Engineer: The starting design is a 64-residue minibinder: LRELMLEIFKKEMEKFTEEVRDRLDDDDSPYNMRTFIRELDEFQRRIRRKLRRLRREFRRRRRR

Its target is a Traorella TetR/AcrR family transcriptional regulator C-terminal domain-containing protein: MSHTKKALGNALKQLTHEKPFDRISVSDITSKCNLNRQTFYYHFQDKYECLEWVYLHDCLDPLTHGIGIDNWEKRIEKMLMIMSNDQEFYMRTIHATPKSFIDPCFAIFKNLFLHAIHVIDENDYVDDQEEEFISEFLAQGCVGCIISWVDKGMKMTPIDLSSKLKKIEADMEQLKKQKRKLKALR

This is the structural model for those sequences.
Amino acid sequence: MSHTKKALGNALKQLTHEKPFDRISVSDITSKCNLNRQTFYYHFQDKYECLEWVYLHDCLDPLTHGIGIDNWEKRIEKMLMIMSNDQEFYMRTIHATPKSFIDPCFAIFKNLFLHAIHVIDENDYVDDQEEEFISEFLAQGCVGCIISWVDKGMKMTPIDLSSKLKKIEADMEQLKKQKRKLKALR
Amino acid sequence: LRELMLEIFKKEMEKFTEEVRDRLDDDDSPYNMRTFIRELDEFQRRIRRKLRRLRREFRRRRRR
Repeated sequence: MSHTKKALGNALKQLTHEKPFDRISVSDITSKCNLNRQTFYYHFQDKYECLEWVYLHDCLDPLTHGIGIDNWEKRIEKMLMIMSNDQEFYMRTIHATPKSFIDPCFAIFKNLFLHAIHVIDENDYVDDQEEEFISEFLAQGCVGCIISWVDKGMKMTPIDLSSKLKKIEADMEQLKKQKRKLKALR
Repeated sequence: LRELMLEIFKKEMEKFTEEVRDRLDDDDSPYNMRTFIRELDEFQRRIRRKLRRLRREFRRRRRR
């Protein structure tokens, strides 16, 4: 039974195509995949924890394959492609709990941007509190843009959205380079 | 130095995510989203400390 969590997760995903998430019961999930409630509760405390597992295993997976400064656009694009391949599931469930998408996505982006700011600031011009604030601001911005994209029906392509997010990062880096050149001129 | 710091982060993130996948696919693992977020926060703090130490060591070498 090495794939029991996957069977439960797939059952949950199928049920979201049939009815709203808040109307799905644990009994619905277990009946869908011919398992019992004891098996469900061995793996998950409730349907929200099962949903969180599905998100982490499916759409968030690309963000956890060595995401870094040189590849984060491609990783986000892949996540967005996964989400747009099952629009109904993600549109119906993304707001079910903050821990399904918002909290983990924020944590991943904050970790990435905090590292990026620290590496770019070779002379420690940015103190720790400012690094925290900027990284949180950028992470919230990215999460917010993705949530807005889902809420609006995923009409922008994954490539277009990921490119727009990268362009913001590139524009901020270019501005920083211009400020350094101006300081050097005195 | 920047390239070394980027390589260290990449290698550590690959190790972290490999462990996440192994535990997610293990039916006997109690791994959940709360654990993922907590461990990612711990990873972030650990790597930040490591990179700060590396940068201080490089600065000492350059001043010598």

How does it sit?

Analyst: I'll give binder residues by position and reserve names like V119 for the target. Helix 1 runs from V119 past H65, a loop at positions 26 to 32 meets the target's N-terminus, and helix 2 returns across P104 and I108 toward an acidic patch. All structures and binding outcomes here come from computation, not experiment.

Engineer: Take R to F at position 2, E to L at 14, D to N at 27 and L to R at 40. The originals meet E122, G66 (barely), T4 and I108, respectively. True or false: binding suffers.

Analyst: True, it is predicted to bind far less well. No reliable pose emerges; burying arginine at position 40 may contribute.

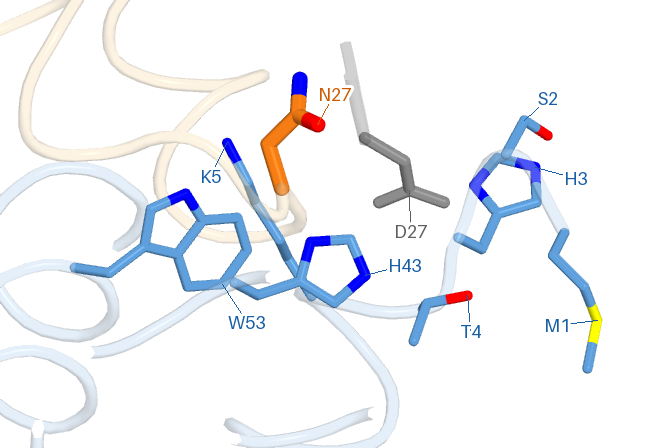
D to N at position 27, overlaid on the earlier pose, with the old side chain gray, the new orange, and target residues including T4 and H43 blue. In every panel, a dashed line is a polar contact in that particular model; the text counts only contacts that most of the models share.

Engineer: Next, T to S at position 17, I to L at 37, Q to E at 44 and R to K at 55, which touch T64, P104, N111 and D124. Gain, loss or neutral?

Analyst: A predicted gain, making this mutant the current lead. Serine adds a hydrogen bond to T64, and lysine one to H118 while still pairing with D124. Either may help, but neither is isolated.

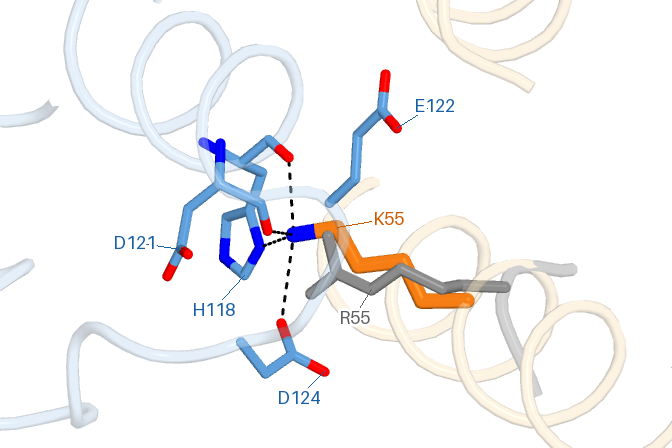
R to K at position 55, near H118 and D124.

Engineer: Briefly explain R to L at position 21 with D to S at 26 and 28. The arginine pairs with D61; the aspartates meet K5 and graze Y42.

Analyst: They erode predicted binding. Leucine still touches H65 but cannot form the salt bridge, a likely cost.

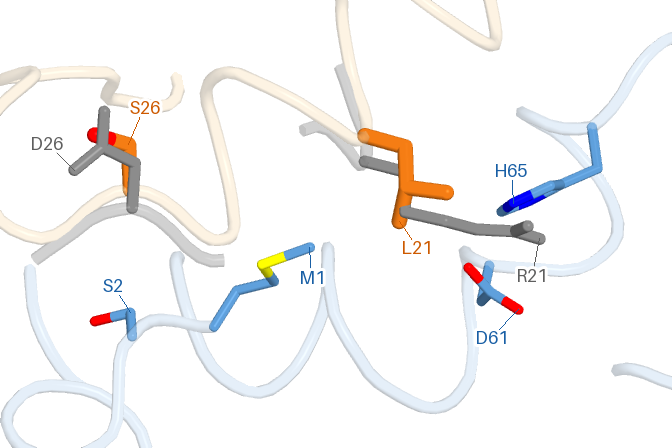
R to L at position 21 and D to S at 26, with S2, D61 and H65.

Engineer: I'm considering L to I at position 6, S to P at 17 and R to E at 21, now against I69, T64 and D61. Worth it?

Analyst: Probably not; binding is predicted to fall sharply. Glutamate faces negative D61, while proline loses the T64 hydrogen bonds and may distort helix 1.

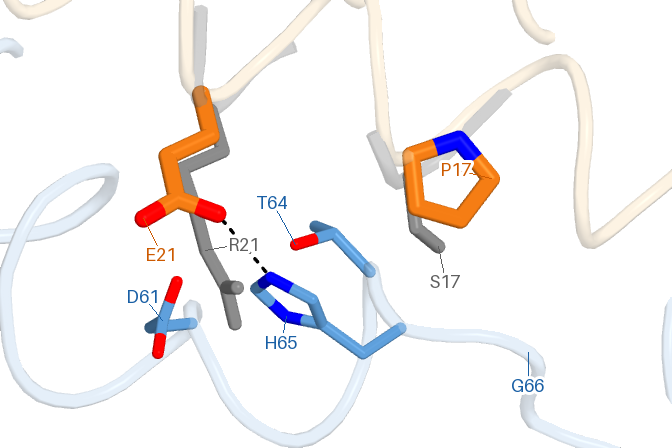
S to P at position 17 and R to E at 21, near D61 and T64.

Engineer: How would binding shift with R to L at position 21, L to Q at 37 and E to Q at 44? These contact D61, P104 and H115.

Analyst: It is expected to weaken greatly. All three contacts fade or vanish, so the cost may be shared.

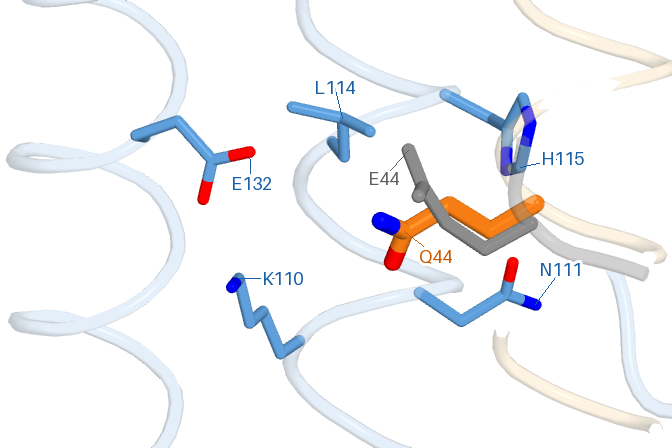
E to Q at position 44, near N111, L114 and H115.

Engineer: Consider R to N at position 2, D to L at 27, N to H at 32 and E to N at 44. They meet E122, the N-terminal backbone, E49 (lightly) and H115. True or false: binding drops.

Analyst: True, steeply, by prediction. Leucine relocates to L56 and T64, probably undoing a loop anchor built on aspartate's hydrogen bonds.

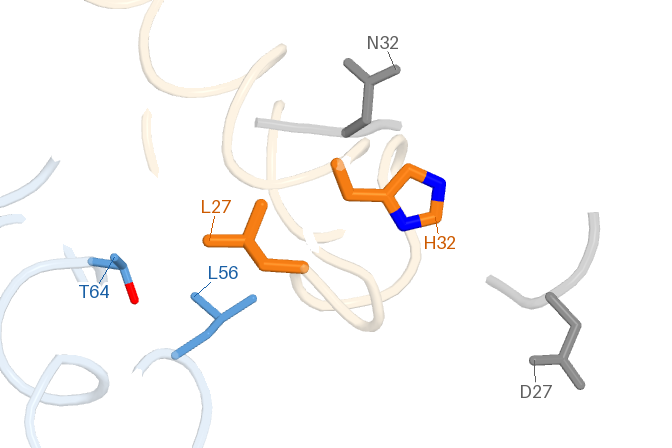
D to L at position 27 and N to H at 32, with L56, T64 and the old binder overlaid on the new pose.

Engineer: Label this gain, loss or neutral: R to E at position 23, M to F at 33 and L to W at 37. The first grazes K5; the others rest on L56 and P104.

Analyst: A computed loss. Tryptophan reaches D103 and A107, but phenylalanine leaves L56 and P104, perhaps too rigid to replace methionine.

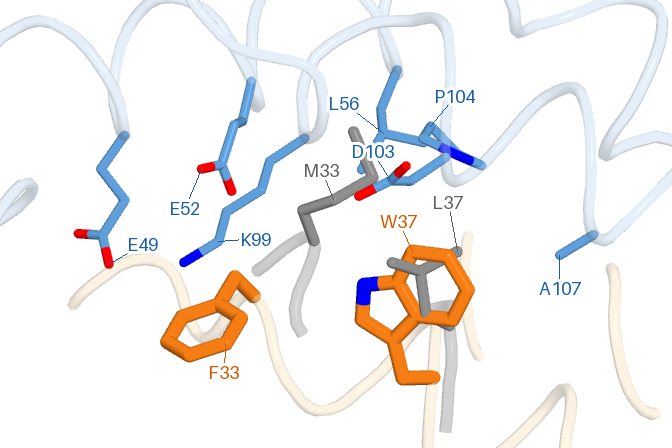
M to F at position 33 and L to W at 37, near L56 and P104.

Engineer: Explain the effect of L to A at position 37, L to F at 40, R to N at 52 and R to V at 62, which touch P104, I108, D128 and N123.

Analyst: Predicted binding erodes badly. Phenylalanine keeps leucine's partners, but the mutant gives up position 37's packing, 52's salt bridges and 62's hydrogen bond, plausibly loosening helix 2.

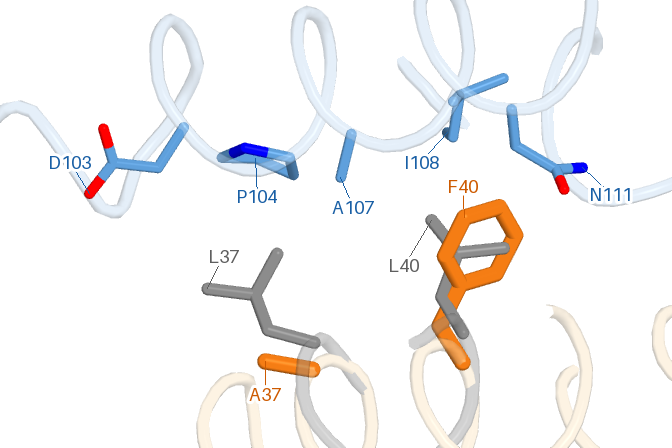
L to A at position 37 and L to F at 40, near P104 and I108.

Engineer: Is it worth trying R to E at position 2, S to G at 17, D to Q at 25 and M to Q at 33? Their partners include E122, T64, S2 and L56.

Analyst: Probably not; weaker binding is expected. Position 33 trades hydrophobic packing for a hydrogen bond to K99, and the E122 salt bridge and T64 hydrogen bonds disappear. Each could contribute.

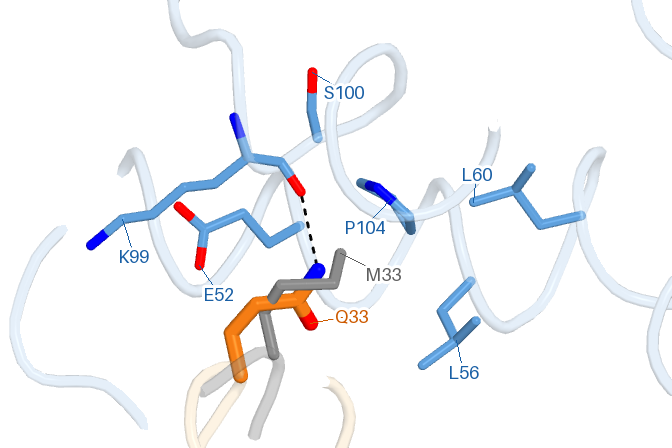
M to Q at position 33, near E52, L56 and K99.

Engineer: How would binding respond to R to N at position 2, L to V at 37 and K to I at 55, now on E122, P104 and D124?

Analyst: Modelled binding weakens greatly. Valine retains P104, but asparagine loses the E122 salt bridge and isoleucine finds no stable partner, suggesting those positive charges matter.

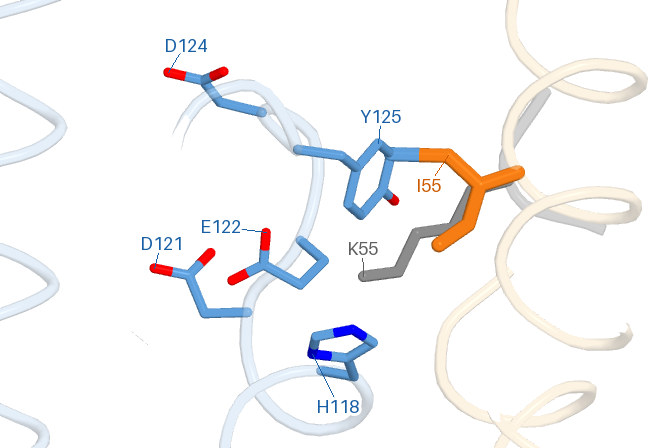
K to I at position 55, near H118 and D124.

Engineer: Take L to I at position 24, D to T at 25 and K to H at 55, which contact L56, S2 and D124. True or false: this trails the current lead.

Analyst: True, predicted binding is weaker. Isoleucine adds packing, but threonine loses the S2 backbone bond, and mostly neutral histidine lacks the D124 salt bridge, possibly the larger cost.

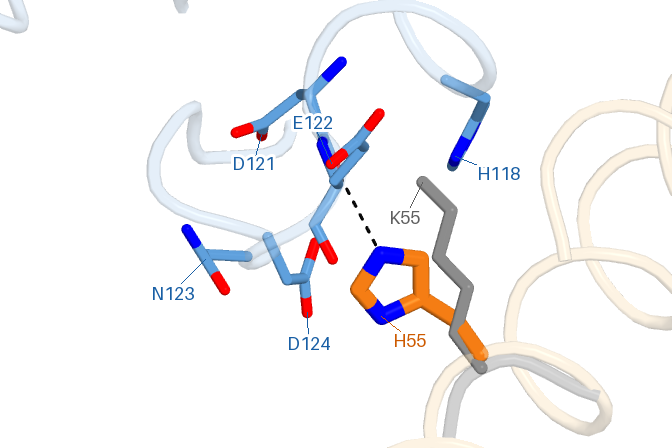
K to H at position 55, near E122 and D124.

Engineer: Now L to T at position 24, R to E at 34 and 52, and R to K at 62. Position 34 has no firm partner; the others meet L56, D128 and N123. Gain, loss or neutral?

Analyst: Roughly neutral, as modelled. Threonine keeps L56 and adds H57. Position 52 swaps salt bridges for repulsion, perhaps offset by position 25 newly pairing with K6.

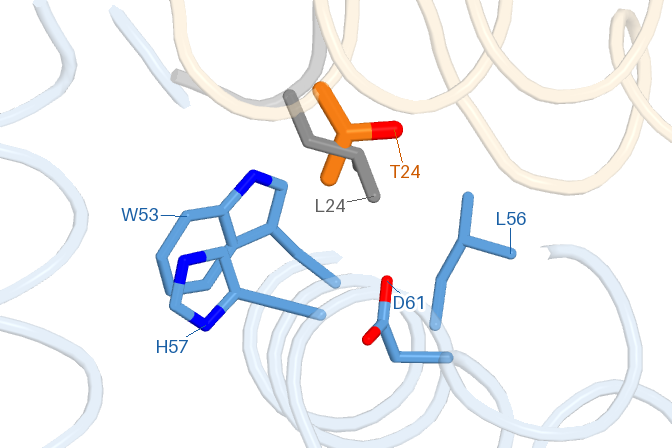
L to T at position 24, near W53, L56 and H57.

Engineer: Explain what happens with L to K at position 6, D to K at 41 and I to M at 47. Leucine touches I69 and V119, aspartate nothing consistently, isoleucine H115.

Analyst: They boost predicted binding, and this becomes the current lead. Lysine at 6 keeps that packing and adds a D70 salt bridge, a plausible but unisolated cause. Methionine retains H115, while position 41 sits near like-charged K110.

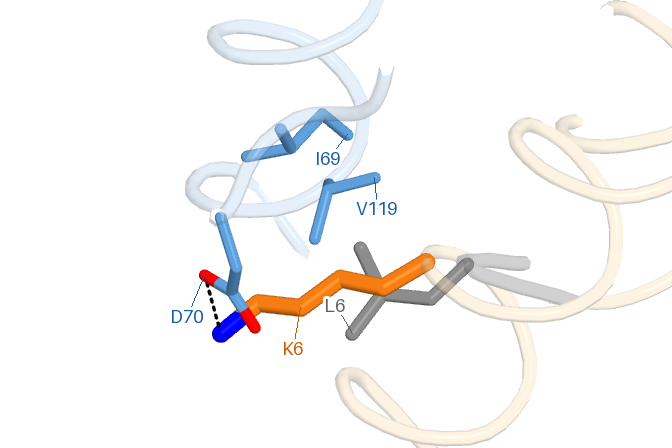
L to K at position 6, near I69, D70 and V119.

Engineer: What about K to R at position 6, M to D at 33, L to S at 40 and R to F at 48? They meet D70, L56, I108 and E131. Worth it?

Analyst: Probably not; a large drop is predicted. Arginine keeps D70, but aspartate faces acidic E49 and E52, serine sheds hydrophobic packing, and phenylalanine forfeits salt bridges, all likely penalties.

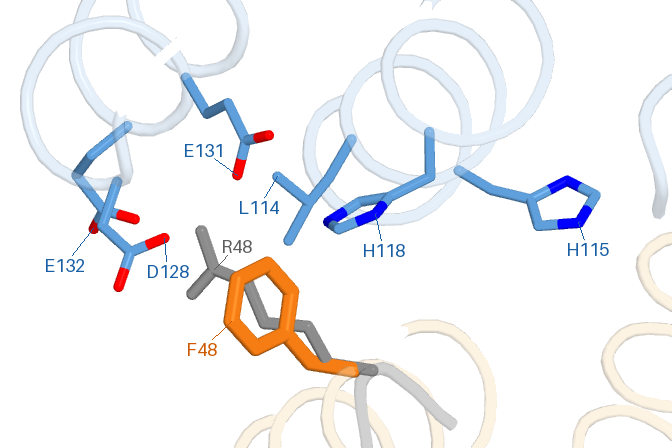
R to F at position 48, near H118, E131 and E132.

Engineer: How would binding move with L to Q at position 37, E to Q at 44, M to I at 47 and K to R at 55, now against P104, K110, H115 and D124?

Analyst: It is expected to stay about level, so the current lead stands. The K110 salt bridge goes, but so does repulsion from E132, perhaps balancing it. The other three contacts persist.

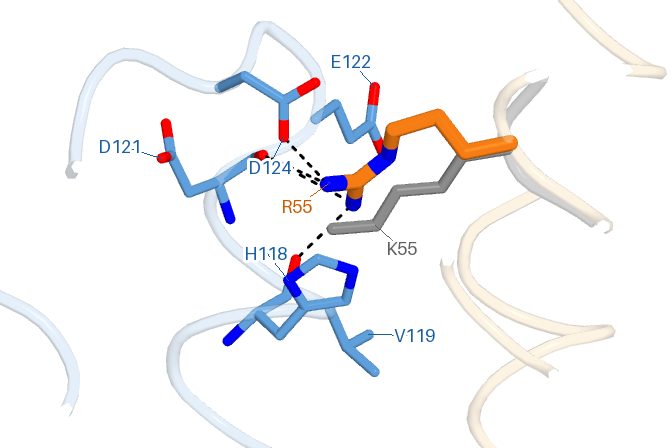
K to R at position 55, near H118 and D124.

Engineer: Consider E to D at position 14, L to F at 40, L to V at 51 and K to R at 55. They touch G66 (faintly), I108, H115 and D124. True or false: binding declines.

Analyst: True, according to the prediction. Aspartate bonds to G66, valine adds H118 and arginine adds E131, so these contacts don't explain it. Phenylalanine might crowd its site.

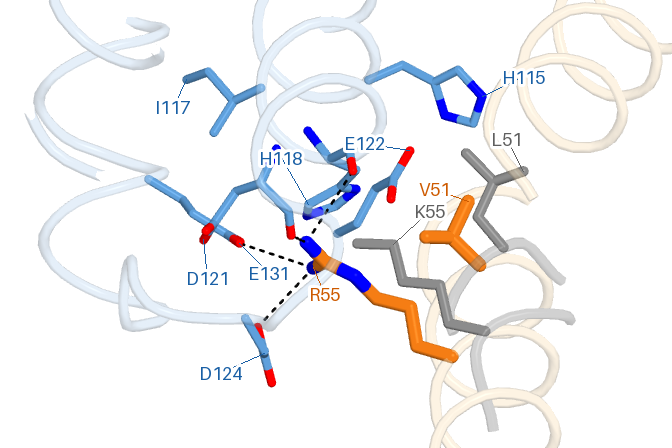
L to V at position 51 and K to R at 55, near H118, D124 and E131.

Engineer: Which design is best overall?

Analyst: The current lead, predicted to bind far better than the start. It carries lysine at positions 6, 41 and 55, serine at 17, leucine at 37, glutamate at 44 and methionine at 47: LRELMKEIFKKEMEKFSEEVRDRLDDDDSPYNMRTFLRELKEFERRMRRKLRRLKREFRRRRRR

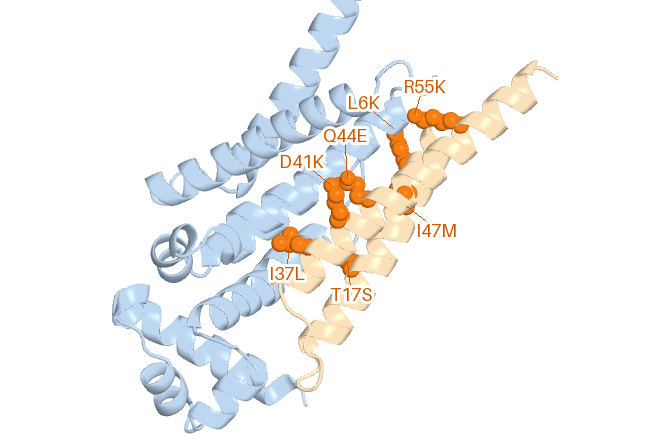
The final complex, with the target pale blue, the binder pale orange and changed side chains as orange spheres.

Engineer: What does this target want from a binder?

Analyst: The predictions favor a hydrophobic center against L56, P104 and I108: methionine at position 33, phenylalanine at 36 (never varied) and leucine at 40. Around it, they favor positive side chains at 2, 6, 21, 48 and 55, facing E122, D70, D61, E131 and D124. Aspartate at 27 suits the N-terminal backbone, and a small hydroxyl at 17 suits T64 and H65.

They disfavor removing those charges, proline or glycine at 17, and polar or aromatic replacements at 33 and 40. Because the mutations come in groups, each preference remains an inference.